Edits to a nanobody against a Thalassospira PepSY domain-containing protein

The surface that this nanobody covers on its target, a PepSY domain-containing protein from Thalassospira, consists mainly of one side of a helix and a loop near the C-terminus. All structures and binding outcomes here are computed predictions, with nothing measured experimentally.

Target sequence: MLKILAAVVALSTYGFLPTLASAEEVSCNAPKDQWQKPEALQTMLEAKGWKVKRIKTEDGCYEVYALDDKGERVETFFDPASLEAVNKKDGD

Starting nanobody sequence: EVQLVESGGGLVQPGGSLRLSCAASDYTLSKYIMGWYRQAPGKGREFVAAINNKGKAAYADSVKGRFTISRDNSKNTVYLQMNSLRAEDTAVYYCAAQSRSSIRWDYWGQGTQVTVSS

Folding the sequences together gives this model.
Amino acid sequence: MLKILAAVVALSTYGFLPTLASAEEVSCNAPKDQWQKPEALQTMLEAKGWKVKRIKTEDGCYEVYALDDKGERVETFFDPASLEAVNKKDGD
Amino acid sequence: EVQLVESGGGLVQPGGSLRLSCAASDYTLSKYIMGWYRQAPGKGREFVAAINNKGKAAYADSVKGRFTISRDNSKNTVYLQMNSLRAEDTAVYYCAAQSRSSIRWDYWGQGTQVTVSS
Repeated sequence: MLKILAAVVALSTYGFLPTLASAEEVSCNAPKDQWQKPEALQTMLEAKGWKVKRIKTEDGCYEVYALDDKGERVETFFDPASLEAVNKKDGD
Repeated sequence: EVQLVESGGGLVQPGGSLRLSCAASDYTLSKYIMGWYRQAPGKGREFVAAINNKGKAAYADSVKGRFTISRDNSKNTVYLQMNSLRAEDTAVYYCAAQSRSSIRWDYWGQGTQVTVSS
């Protein structure tokens, strides 16, 4: 008796990667017309319990100086269009 | 484990309204920051709105005043009410969740299509 083992699994992982190259953008190069206002980033971070001290633009990114929800100093870069953290080089 | 499933997308005329829902499998949704993102063909993913565990919301400038994010923790669901829709709002909309200790969106839904066309 023959058993047919044919399984064609269609990978439907769309991911949120528009280029299919890599998951994370290492540098910030969003066009200026797609930038969100820094107030939106500040509000989002305050939702996490951060106390935002300063947001400045650096190398095409927003650079945030803040206290985290435990009161510790953090300095983190964000893509100005997606408002996703750009953790350098890839901290992976 | 958090699983996110979006619904409520569809075809709508300019000026119309849609309400998106994002249901979570983990009924501790109240501990997460929830967000909506969208991606139009040929473009990068764009932030739309986020809401924290206390109900405070943030919006992209392009949707402020037209879109409202809300959450109902008793139903383990997050909503995006979209009013005054425009052709530029056409995109796949994704729900996302971020834990309080993370700086990244840890969980993503598979997306729901919104098409605004006359």

Numbering is sequential along each chain and follows no antibody scheme, and residues belong to the binder unless marked as the target's. In the starting model, the binder's three CDR loops meet the helix, while framework residues Y37, R45 and F47 reach the target loop. Each design is made from, and compared with, the current lead, initially the starting sequence.

The first design is A58→M + S102→R + I103→M. In CDR2, A58 rests against target T43 and M44; in CDR3, the S102 backbone hydrogen-bonds to target K48, and I103 lies against target W50 and A85. Predicted affinity after these edits stands far below that of the current lead. The model cannot place the variant reliably, and no single edit can be blamed.

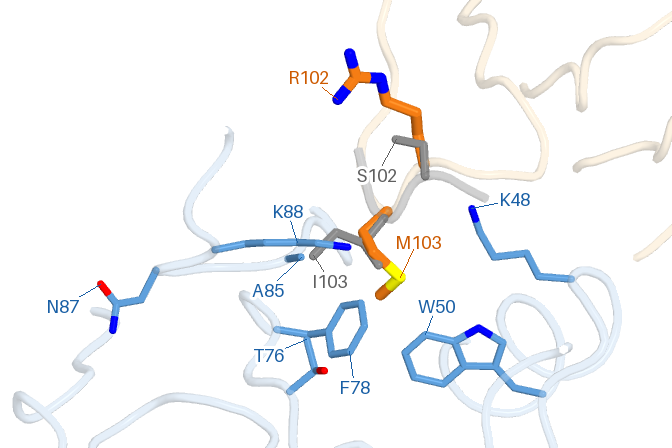
Close-up of I103→M and S102→R, with old side chains gray, new ones orange and target residues, including K48, W50 and A85, blue. Here and below, any dashes link polar atoms that lie close in one sampled model; the description keeps to bonds found in a majority of the models.

A50→F + S102→D + I103→D changes the same CDR3 pair along with A50 in CDR2, which grazes target M44. Should these edits be adopted, the target is expected to be held more weakly. No dependable pose emerges, though a charged aspartate plausibly suits the nonpolar patch at target W50 poorly.

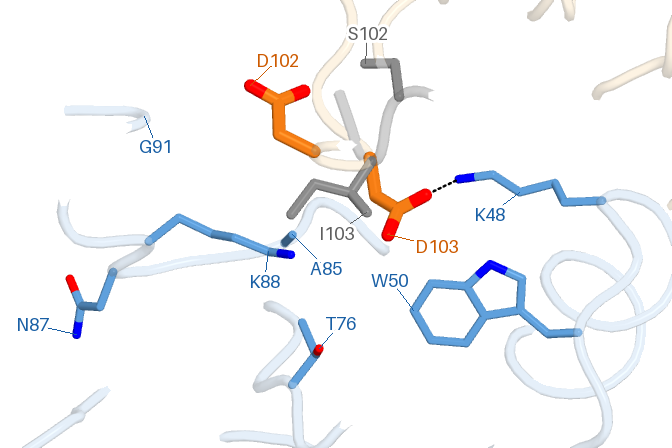
I103→D and S102→D beside target K48, W50 and A85.

R100→F + R104→Y replaces two CDR3 arginines: R100 bonds through its backbone to target K48, and R104 only brushes target N87. With these edits, the binder is predicted to hold the target more firmly, and this design becomes the current lead. F100 keeps the backbone bond and also packs against target K48, while Y104 settles on target A85 and N87; the D61 backbone loses a hydrogen bond to target Q36. The rings probably supply packing that the flexible arginines lack, though their separate shares are unknown.

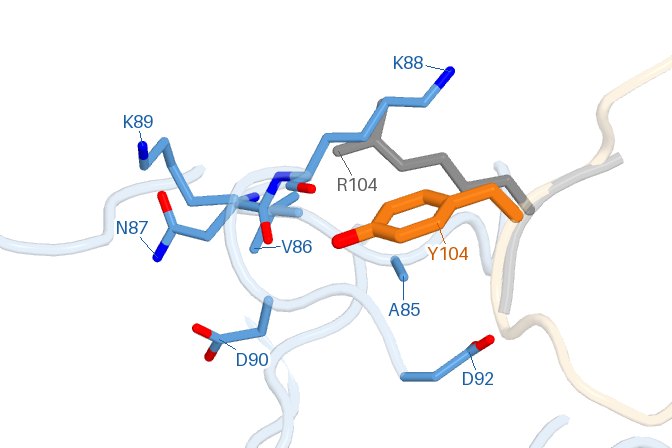
R104→Y beside target A85, N87 and K88.

I33→N + F100→A alters two residues that lean on target K48, the first in CDR1. For this variant, the computed affinity declines. Both replacements barely reach that lysine, and the backbone bond from position 100 disappears. Y37 loses its hydrogen bond to target S82 and Y104 its packing on target N87, although K43 and W108 gain contacts with target Q34 and E84, respectively. The lysine's hydrocarbon stem seems to favor nonpolar cover.

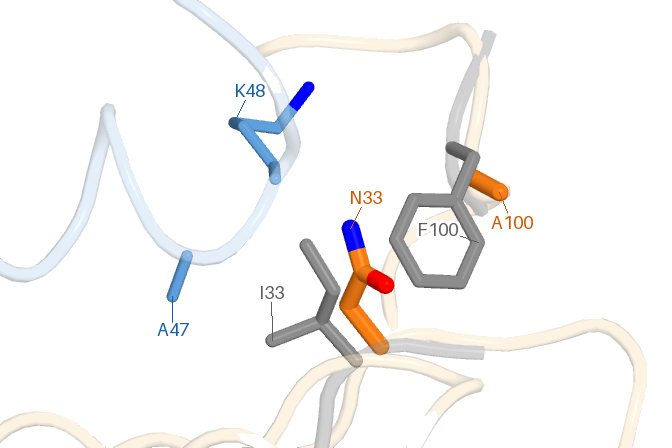
F100→A and I33→N beside target A47 and K48.

Y104→I alone exchanges the ring lying on target A85 and N87 for a branched aliphatic group. This variant, set against the current lead, is a weaker binder in the prediction. I104 merely skims target A85, and the F47 backbone loses a hydrogen bond to target Q36, while W108 gains contact with target E84. Hydrophobicity alone appears insufficient at 104, where a broad ring may span the target loop better.

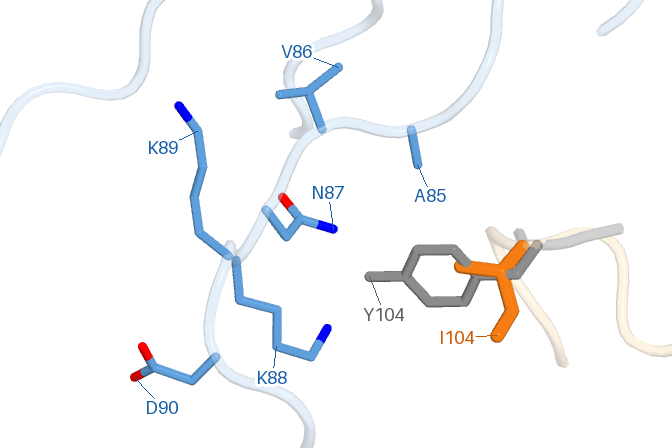
Y104→I beside target A85, N87 and K88.

S102→R + Y104→N replaces the same tyrosine and the serine whose backbone bonds to target K48. Checked in silico, the pair looks like a downgrade. R102 preserves that bond, but N104 makes only glancing contact with target A85 and N87, so the missing ring is the likelier cause.

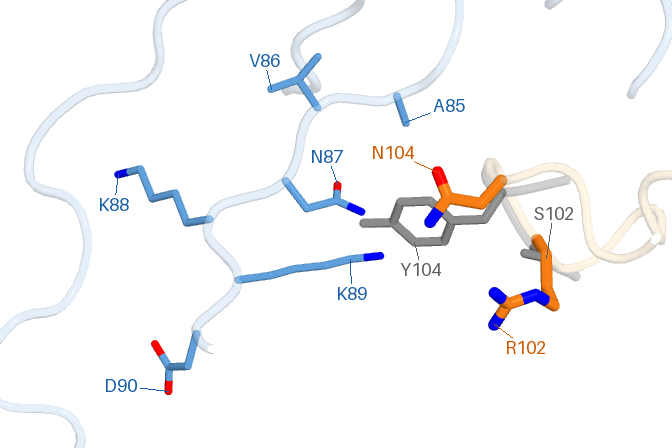
Y104→N and S102→R, shown with target A85, N87 and K88.

A58→R + Y59→S + Y104→L combines another change to that ring with two in CDR2, where A58 sits against target T43 and M44 and Y59 grazes target A40. Modelled affinity after these edits stands far below that of the current lead. Without a trustworthy pose, the contacts cannot apportion the loss.

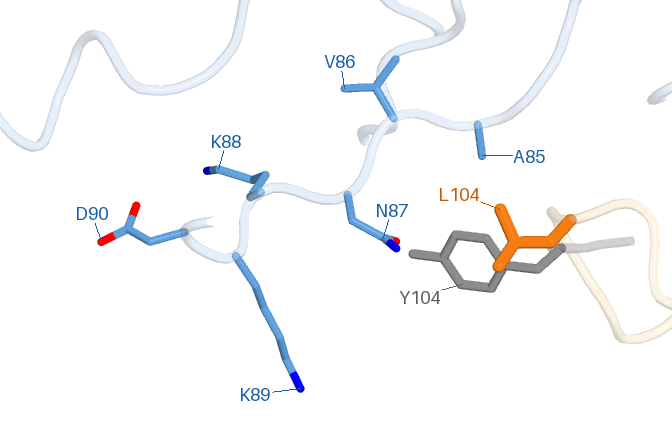
Y104→L, shown with target A85, N87 and K88.

N52→L + Y104→V + D106→Y again alters Y104, together with N52 in CDR2, which contacts target A47 and hydrogen-bonds to its backbone, and D106 in CDR3, which has no persistent contact. Should these edits be adopted, the target is predicted to be held far more weakly. The binding pose is uncertain. Leucine cannot form asparagine's side-chain bond and valine lacks a ring, and either could contribute.

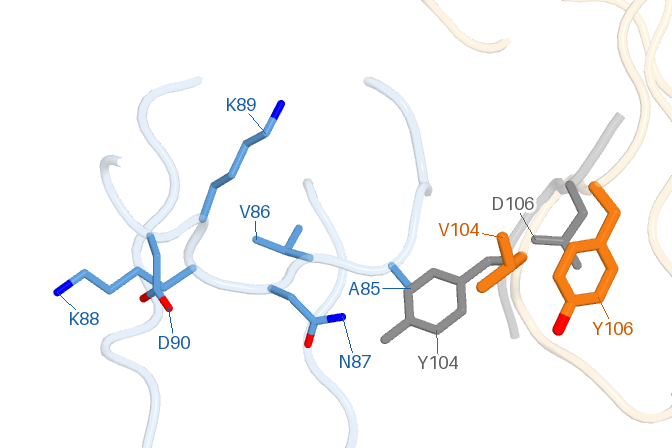
Y104→V and D106→Y, shown with target A85, N87 and K88.

N52→H + K56→I + Y104→R revisits positions 52 and 104 and includes K56 in CDR2, which lies along target E46 and A47. With these edits, the modelled binder holds the target less firmly. H52 retains the bond to target A47, I56 packs only on that alanine, and R104 scarcely meets target N87. The backbone bonds from F47 to target Q36 and from F100 to target K48 are lost. Removing the tyrosine probably explains part of the decline.

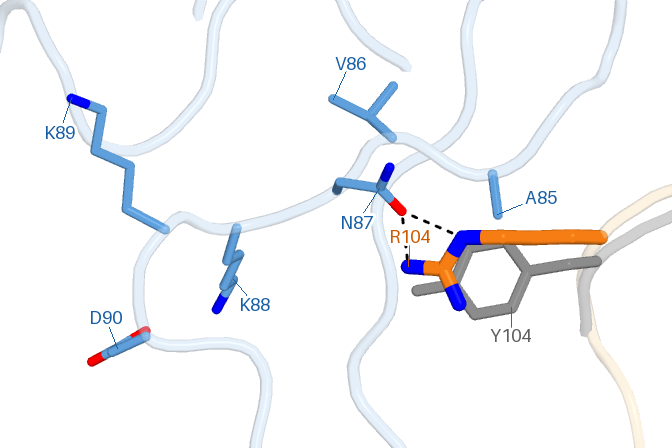
Y104→R beside target A85, N87 and K88.

A58→R alone puts a long, charged side chain where a methyl group meets target T43 and M44. For this variant, the predicted affinity declines steeply. No reliable pose results, but the likely explanation is too little room against the helix. That would also fit the large losses in the earlier combinations carrying methionine or arginine here.

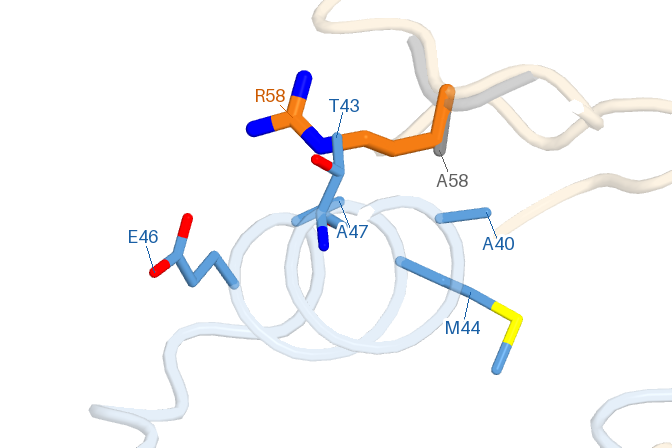
A58→R laid onto the earlier design's pose, with target T43, M44 and A47.

I33→M gives the CDR1 residue resting on target K48 a longer, unbranched side chain. This variant, set against the current lead, is predicted to be a stronger binder, and the edit is carried forward. M33 keeps its contact and also reaches target M44 and A47. Flexible, nonpolar methionine presumably follows the helix surface better than isoleucine or the shorter, polar asparagine.

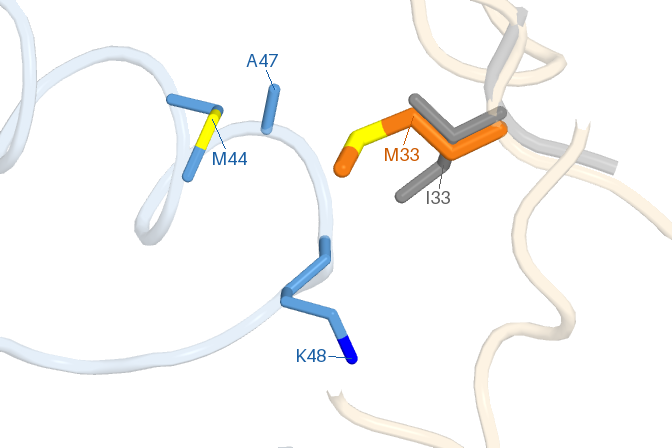
I33→M beside target M44, A47 and K48.

S99→R + F100→L + Y104→W falls within CDR3, where S99 brushes target K48, F100 covers it, and Y104 lies on target A85 and N87. Checked in silico, the combination looks about even, and the current lead stays. R99 remains peripheral, L100 keeps the backbone bond but not the packing, and W104 reproduces the tyrosine's contacts. Another aromatic ring thus seems acceptable at 104, although opposing effects could be cancelling.

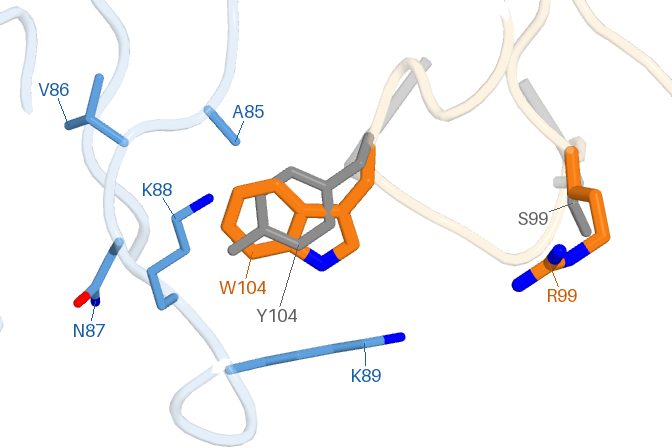
Y104→W and S99→R, shown with target A85, N87 and K88.

N52→T + F100→P + Y104→D changes the hydrogen-bond partners of target A47 and K48, plus the ring on target A85 and N87. Computed affinity after these edits stands far below that of the current lead. T52 touches target A47 without bonding, while P100 and D104 hardly reach the target. M33 also loses contact with target A47, and D61 its salt bridge to target K37. The losses of bonding and packing probably add up.

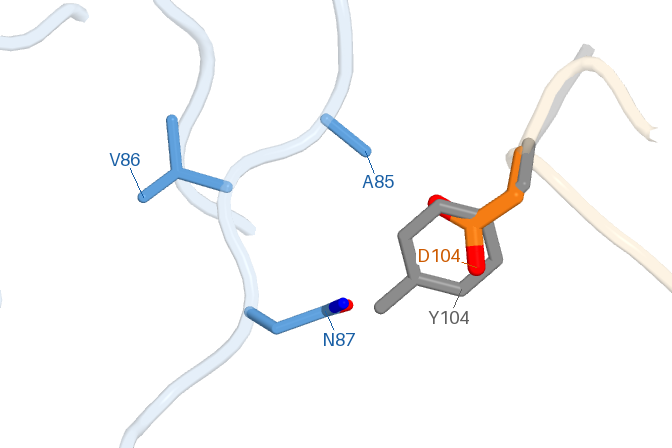
Y104→D beside target A85, V86 and N87.

K54→D reverses the charge of a CDR2 residue with no lasting target contact. Should it be adopted, the target is expected to be held more weakly. D54 makes no lasting contact either, so the contacts leave this result unexplained.

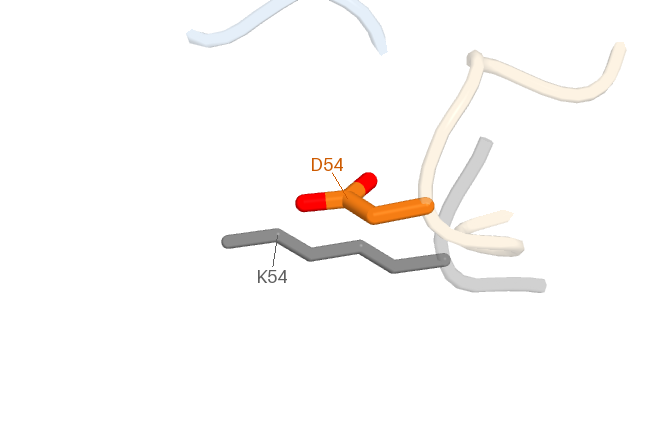
K54→D, with no target residue close enough to be drawn.

I103→Y enlarges the side chain seated on target W50 and A85. With this edit, the binder is predicted to hold the target less firmly. Y103 still meets target W50 but trades target A85 for T76, suggesting that compact isoleucine fits this spot better than a ring does.

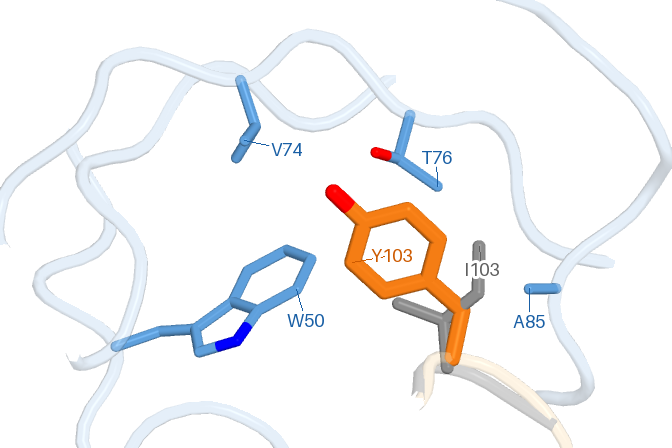
I103→Y beside target W50, T76 and A85.

S30→T + N53→D + S99→L makes one edit in each CDR. S30 and N53 have no persistent target contact, and S99 only skims target K48. For this variant, the predicted affinity improves, and it becomes the current lead. The new residues touch the target no more than the old ones, but Y104 now packs on target K88 and hydrogen-bonds to the backbone of target K88 and K89. An indirect adjustment of CDR3 is plausible, though no single edit can be credited.

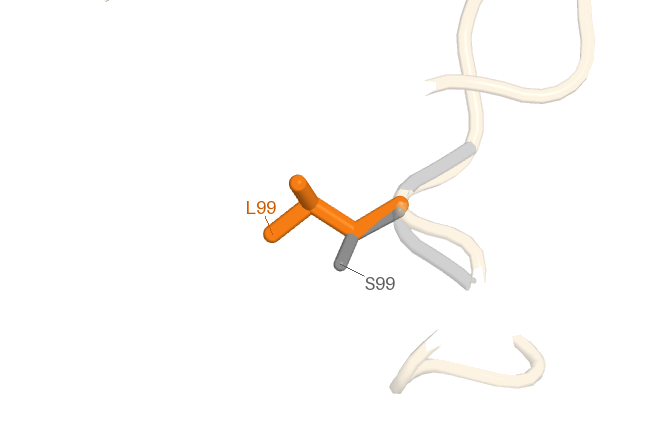
S99→L, with no target residue near enough to be drawn.

I103→F + Y104→D replaces the isoleucine on target W50 and A85 and the tyrosine now bonded to the target loop. This variant, set against the current lead, is a far weaker binder in the prediction. F103 meets target W50 and T76, as tyrosine does at that position, while D104 loses the hydrogen bonds and only grazes target A85. Both edits probably loosen the hold of CDR3 on the loop.

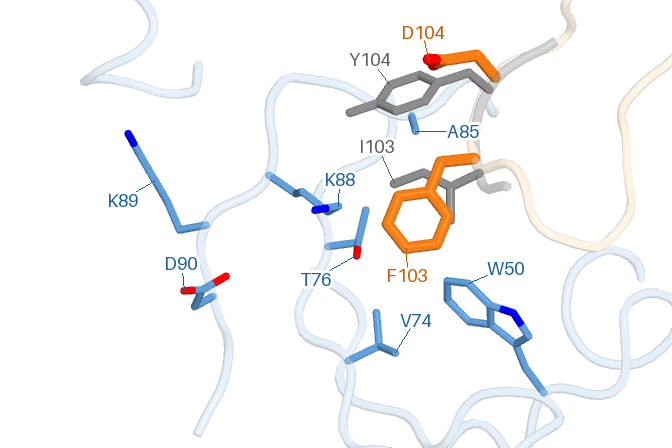
I103→F and Y104→D beside target W50, T76, A85, K88 and K89.

The best design overall carries S30→T + I33→M + N53→D + S99→L + R100→F + R104→Y. It is predicted to bind far better than the starting nanobody, and its interface is modelled with moderate confidence.

Final sequence: EVQLVESGGGLVQPGGSLRLSCAASDYTLTKYMMGWYRQAPGKGREFVAAINDKGKAAYADSVKGRFTISRDNSKNTVYLQMNSLRAEDTAVYYCAAQLFSSIYWDYWGQGTQVTVSS

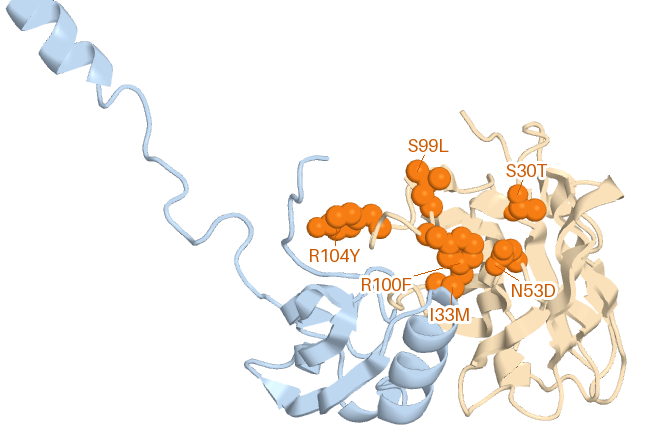
The whole final complex, with the target pale blue, the binder pale orange and side chains that differ from the start as orange spheres.

Against this target, the predictions favor a binder that surrounds target K48, with nonpolar packing from M33 and F100 and hydrogen bonds from Q98 and the backbones of F100 and S102. Methionine is preferred at 33, although its extra contacts with target M44 and A47 do not persist in the final model. Along the helix, the predictions favor a small residue at 58 and a side chain at 52 that can bond to the backbone of target A47. In CDR3, they favor compact, aliphatic I103 against target W50 and A85, followed by an aromatic residue at 104, where tyrosine can also bond to the backbone of target K88 and K89.

The unedited framework completes the modelled interface: F47 packs on target M44, S82 and L83, Y37 bonds to target S82, and R45 and D61 form salt bridges with target E84 and K37, respectively. The predictions argue against bulk at 58, rings at 103, nonaromatic residues at 104 and aspartate at 54, and, on the evidence of combined edits only, against stripping the nonpolar cover from target K48.